Biochemist: The target is the bacterial endoribonuclease YoeB: MPKKQKLKNLELSSTALKDLAYWQRTDPKKVERINALIEAILENPEVGIGKPERLKYNWEGLWSRRIDHTHRILYMVQGDTLFIAQMRFHY

The starting binder is a nanobody: QLQLVESGGGLVQAGGSLRLSCTASGSTDDMGWFRQGPGKEREFVAYILGSNGKIYYADSVKGRFTISRDNAKNTLYLQMNSLKSEDTAVYYCAAFTRVGGARFVWGKGTRVTVSS

Predicted starting complex, target first:
Amino acid sequence: MPKKQKLKNLELSSTALKDLAYWQRTDPKKVERINALIEAILENPEVGIGKPERLKYNWEGLWSRRIDHTHRILYMVQGDTLFIAQMRFHY
Amino acid sequence: QLQLVESGGGLVQAGGSLRLSCTASGSTDDMGWFRQGPGKEREFVAYILGSNGKIYYADSVKGRFTISRDNAKNTLYLQMNSLKSEDTAVYYCAAFTRVGGARFVWGKGTRVTVSS
């Protein structure tokens, strides 16, 4: 069985809050996808839907999962907290 | 089903004050206020983390707006002071919940118009 560490808390960056506002206005179905991704990340940040990938270089410690062909959710784990850096655009 | 109902919007003169309320029908973690002005993109205004009560403000409202929450009444507030014409917007309550699945939930909004 994969080791997993259930995360207790969620924090959003200023950019992520702006991206959430954007999606709720322009495509609420993307907010539903983002909800599913966040639920999966909170359960296990390294395994699950959206093809989790560890990022390199300037984004050390960050992960990505696919919202769609174009957009990604970028996140990292800090203790038991999920920090979402952004949820729009491709890096 | 978590529902969020905003109230307290209205017409107010520049320099005035207004207090918005948002009542949640059930348990929430994070809560916050967002707004959308005429012809503008939706923006976050203020946000409270459920985990530790940490508060974030958009730069445009710091020092003028105060977010607060009454957990006993499941109610979120936004005290808006020193209002400016650029604060004219529909204000939306939002919450993050984990009951029945992790998701963001949104209210229908309340309109604030700041005149002159």

Where do they meet?

Structural biologist: The site spans a target strand, N9 to L12, the adjoining loops, and helical surfaces that include L17, L20, A21, Q24, R25, N35, I38 and E39. Numbering is sequential along each chain, with no antibody scheme. All structures and binding effects here are computed estimates that experiments would have to confirm. Each candidate is compared with the parent, the best design so far.

Biochemist: What does A102V do?

Structural biologist: Predicted binding is much weaker. The binder's A102 rests against E39 on a target helix, and with valine no reliable binding arrangement emerges. There may be too little room for a branched side chain, so alanine stays.

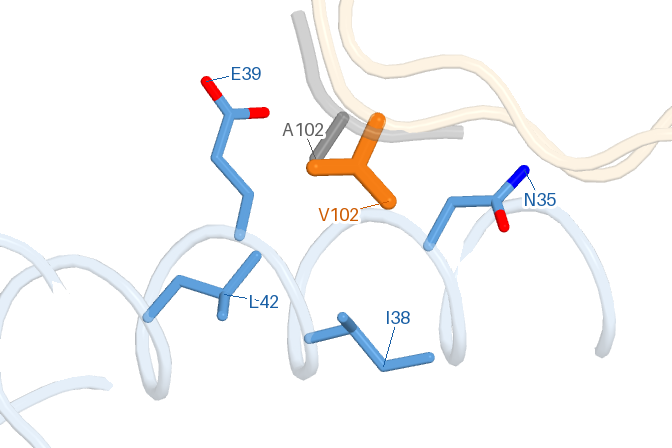
A102V near target N35, I38, E39 and L42, with the old side chain gray, the new one orange and target residues blue. Only one of the repeated predictions is pictured each time, with dashes for its possible hydrogen bonds; the description keeps to bonds found in a majority of the models.

Biochemist: How about S51T+R103Y?

Structural biologist: That candidate is a poorer predicted binder and is set aside. Threonine touches target N9 as serine does, and tyrosine keeps arginine's contact with target N35. The contacts don't explain the loss or say which edit causes it.

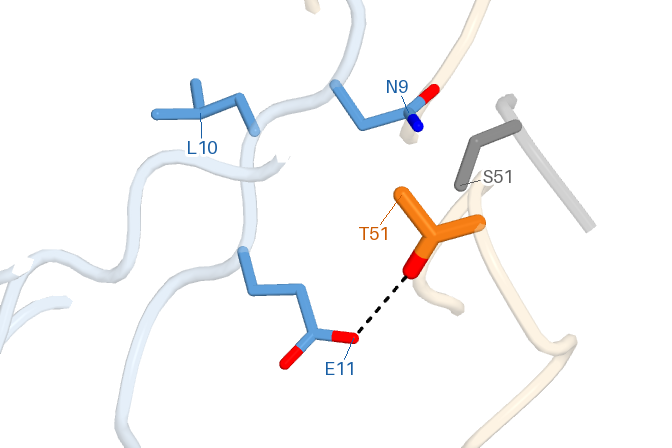
S51T beside target N9, L10 and E11.

Biochemist: And Y47L+R103S?

Structural biologist: The pair is predicted to impair binding severely. In the parent, Y47 lies against target L12 and L17, and R103 against target N35. With both shortened, the nanobody cannot be placed with confidence. Lost packing at either position could be responsible, and neither edit is kept.

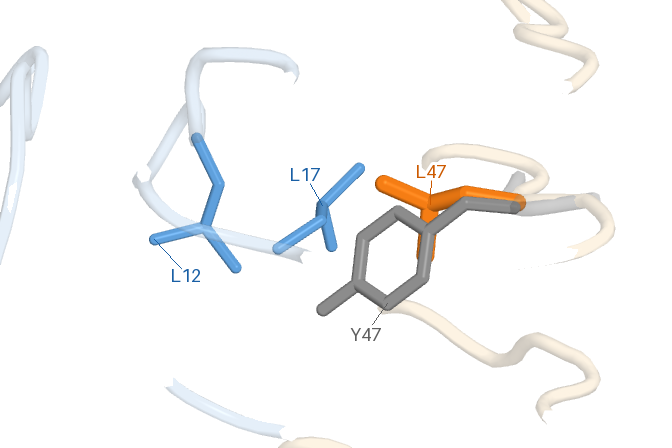
Y47L laid onto the parent's pose, with target L12 and L17.

Biochemist: What happens with F96A+R98Q?

Structural biologist: Predicted binding is far weaker, so the starting design remains the parent. Its F96 sits against target L10 and I38, while its R98 hydrogen-bonds to the target backbone at L7 and K8. The candidate gives no dependable complex. Removing a ring from between hydrophobic residues could be costly, but this pair alone cannot separate the edits.

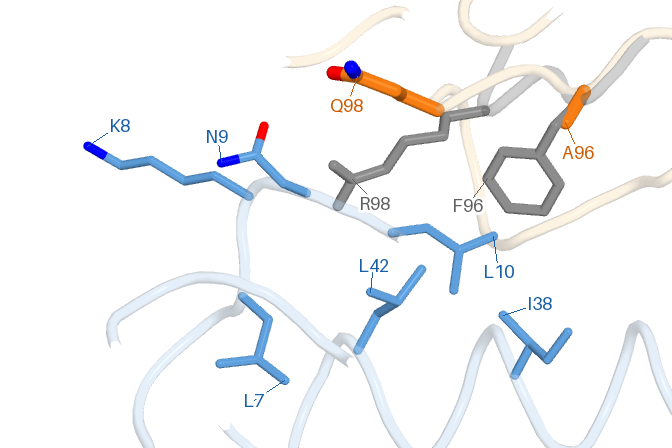
F96A+R98Q laid onto the parent's pose, with target L7, K8, L10 and I38.

Biochemist: What about R98Q alone?

Structural biologist: Predicted binding is much stronger, and this becomes the parent. Glutamine keeps the hydrogen bond to the backbone of target K8 and loses the one to L7, while the binder's F104 gains contact with target L10. A shorter, neutral side chain may suit this lysine-rich stretch of the target better than a positive one. The result also points to F96A as the damaging half of the previous pair.

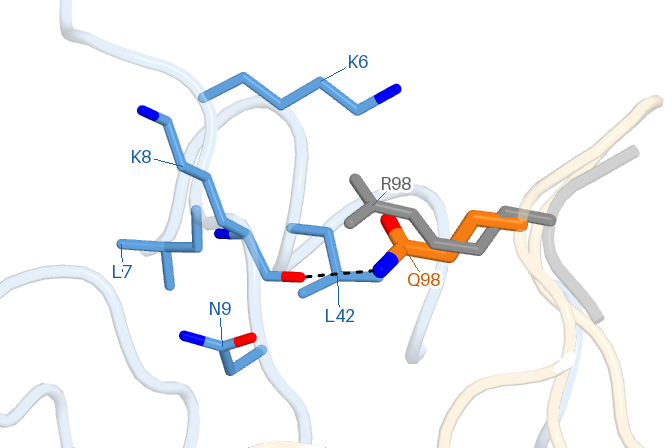
R98Q beside target K6, L7, K8 and N9.

Biochemist: With Q98 in place, how does F96V fare?

Structural biologist: It is a far poorer predicted binder, and F96 stays. Phenylalanine bridges L10 on the target strand and I38 on a target helix, whereas valine leaves the binding mode uncertain. Valine is hydrophobic too, so I infer that the position needs reach as well.

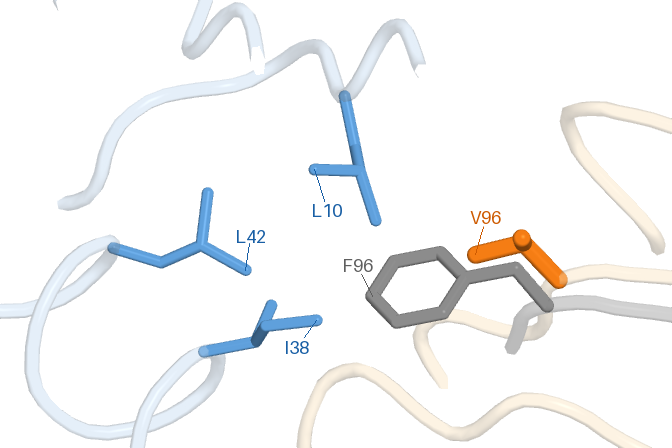
F96V with target L10, I38 and L42.

Biochemist: What comes of Y47I+F104W?

Structural biologist: Together they are predicted to impair binding greatly, and both are dropped. The parent's Y47 covers target L12 and L17. Its F104 nestles among target L10, L12, L20 and I38, with a backbone hydrogen bond to target N35. No convincing pose survives the edits. Isoleucine may cover too little or tryptophan may be too bulky, but their effects are entangled.

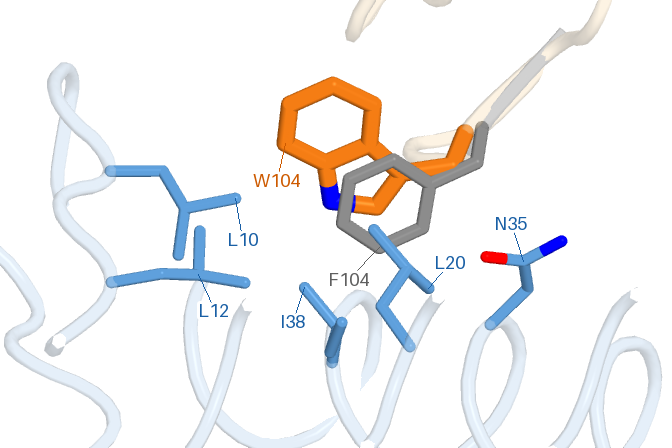
F104W among target L10, L12, L20, N35 and I38.

Biochemist: And F104N?

Structural biologist: Predicted binding is much weaker, so the parent stands. A small polar amide replaces the ring that fills the target's cluster of leucines and I38, and the complex is no longer well defined. Asparagine probably leaves a gap, and those hydrophobic side chains offer it no hydrogen bonds.

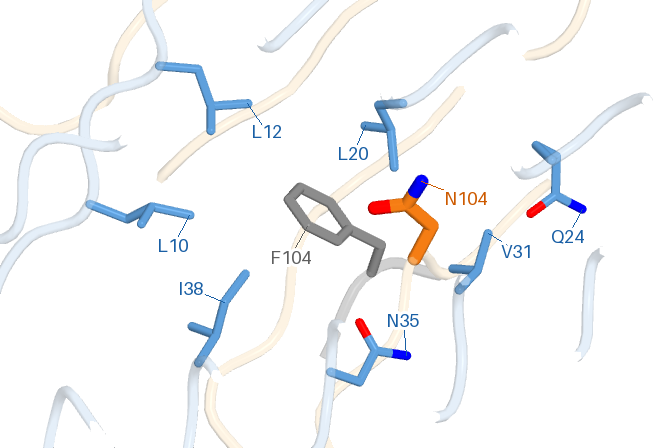
F104N laid onto the parent's pose, with target L10, L12, L20, N35 and I38.

Biochemist: What is the effect of Y47F?

Structural biologist: It makes a poorer predicted binder, and tyrosine is retained. Without its hydroxyl, the ring still meets target L17 but loses target L12. The binder's S51 and N52 gain hydrogen bonds to target E11, which apparently do not compensate. The hydroxyl may help seat the ring across both leucines, though no hydrogen bond from it to the target is seen.

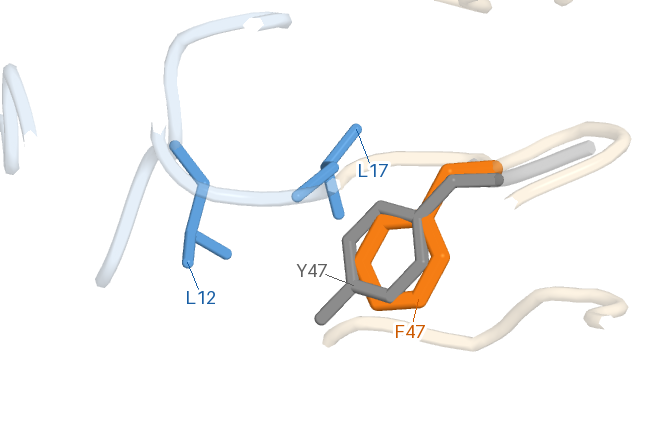
Y47F beside target L12 and L17.

Biochemist: How does A102Q compare?

Structural biologist: It is predicted to impair binding sharply and is discarded. Glutamine could in principle hydrogen-bond to target E39, which alanine touches, but the candidate finds no settled position. Since valine also fares badly, limited space seems likelier than a problem of polarity.

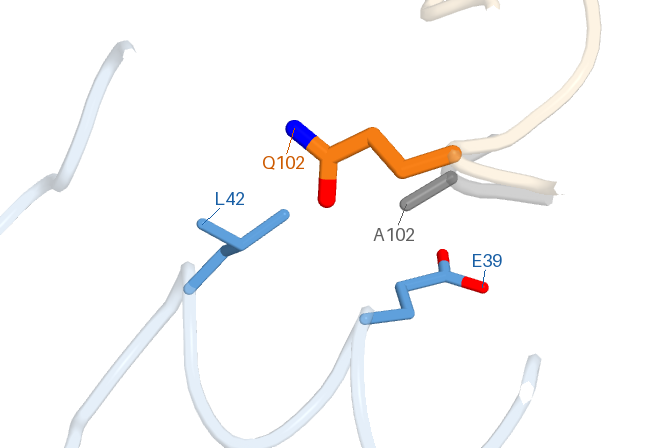
A102Q near target E39 and L42.

Biochemist: What about D30E+L49F?

Structural biologist: The pair is predicted to improve binding, and both edits join R98Q in the parent. The binder's D30 only grazes target L10, whereas the longer glutamate rests against it. F49 keeps leucine's contact with target E11 and extends to target L12. Elsewhere, the binder's S51 gains a hydrogen bond to target E11, and its Y56 meets target S13. Fuller coverage of the strand may explain the gain, though neither edit can be credited alone.

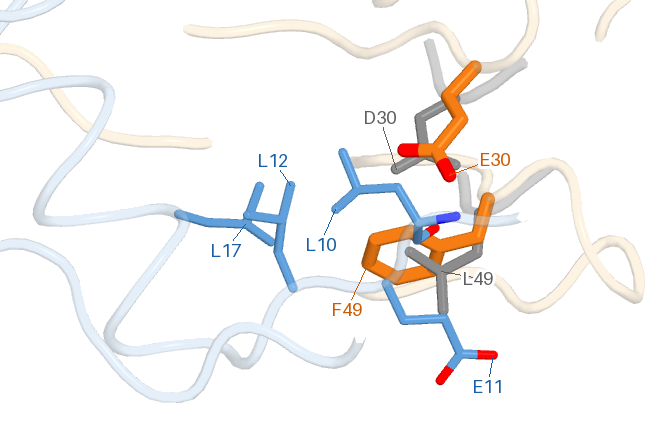
D30E+L49F with target L10, E11, L12 and L17.

Biochemist: On that parent, what does Y47L do by itself?

Structural biologist: Predicted binding is far weaker, so Y47 stays. Tyrosine spans target L12 and L17, while leucine yields no trustworthy complex. This isolates an edit seen earlier in a pair, and suggests that these target leucines favor a broad aromatic face over a branched aliphatic one.

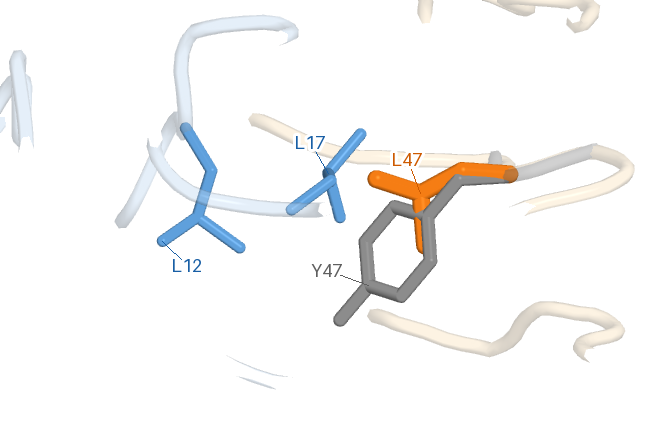
Y47L laid onto the parent's pose, next to target L12 and L17.

Biochemist: And R103Y by itself?

Structural biologist: That is a poorer predicted binder, and arginine is kept. Both side chains lie against target N35, and the binder's F34 even gains contact with target L17, so the contacts leave the loss unexplained. It does suggest that R103Y contributes to the result for S51T+R103Y.

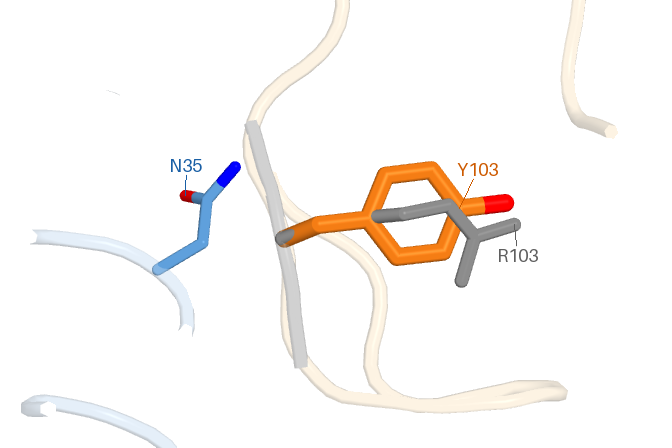
R103Y beside target N35.

Biochemist: How does F96W turn out?

Structural biologist: Predicted binding is essentially unchanged, so the parent keeps F96. Tryptophan touches the same target residues, L10 and I38, and the backbone of the binder's A102 gains a hydrogen bond to target E39. Set beside alanine and valine, this suggests that a large ring matters here, with no clear benefit from enlarging it further.

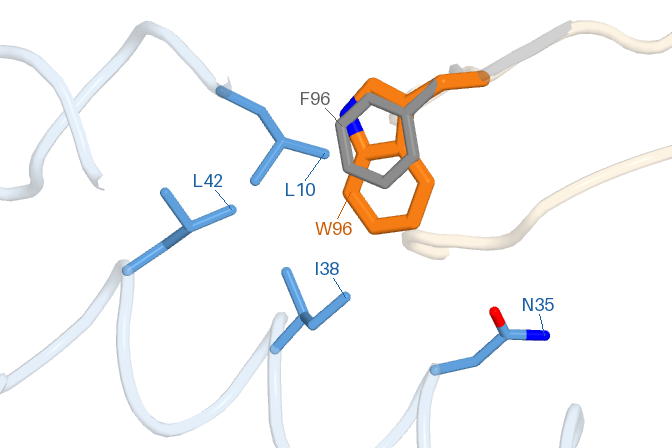
F96W with target L10, N35, I38 and L42.

Biochemist: What does F104L give?

Structural biologist: A much poorer predicted binder, which is not carried forward. In this parent, F104 contacts target L12, L20 and I38, and its backbone bonds to target N35. With leucine, the nanobody's placement becomes unreliable. Hydrophobicity alone seems insufficient, and the ring's size and flat shape probably matter.

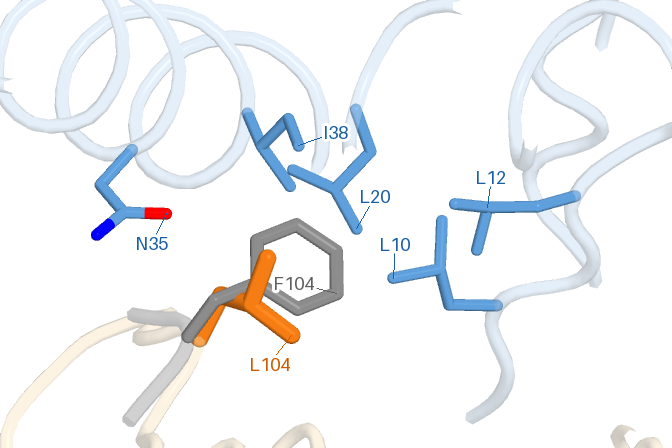
F104L among target L10, L12, L20, N35 and I38.

Biochemist: And K54N+Y56F?

Structural biologist: Predicted binding is about the same, and the parent is retained. The binder's K54 only brushes target E11, and asparagine makes no consistent contact. Its Y56 touches target S13 and L17, while phenylalanine keeps just S13. The lost contacts seem to matter little, unless the edits offset each other.

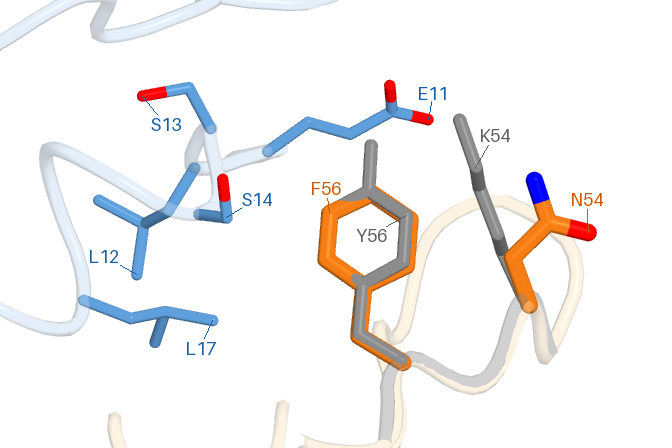
K54N+Y56F near target E11, S13 and L17.

Biochemist: Which design is best overall?

Structural biologist: The one carrying D30E+L49F+R98Q, with a confidently modelled interface and much stronger predicted binding than the start: QLQLVESGGGLVQAGGSLRLSCTASGSTDEMGWFRQGPGKEREFVAYIFGSNGKIYYADSVKGRFTISRDNAKNTLYLQMNSLKSEDTAVYYCAAFTQVGGARFVWGKGTRVTVSS

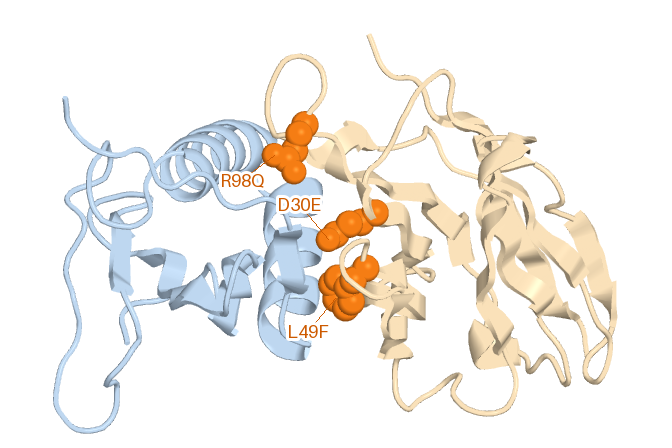
The whole final complex, with the target pale blue, the binder pale orange and the side chains that differ from the start as orange spheres.

Biochemist: So what does this target want from a binder?

Structural biologist: The predictions favor aromatic rings over the hydrophobic patch formed by target L10, L12, L17, L20 and I38. On the binder, that means tyrosine at 47, phenylalanine or tryptophan at 96, and phenylalanine at 104. Around that core, they favor neutral glutamine at 98 bonding to the target backbone, small alanine at 102, and arginine over tyrosine at 103. The binder's E30 and F49 are favored as a pair along the target strand. Its F34, Q36, R42, F44 and W106 also contact the target helices, but their preferences are untested.

The predictions argue against smaller, nonaromatic side chains at binder positions 47, 96 and 104, against removing the hydroxyl at 47, and against added bulk at 102. Extra hydrogen bonds alone are a poor guide, since they appear with stronger, weaker and unchanged predicted binding alike.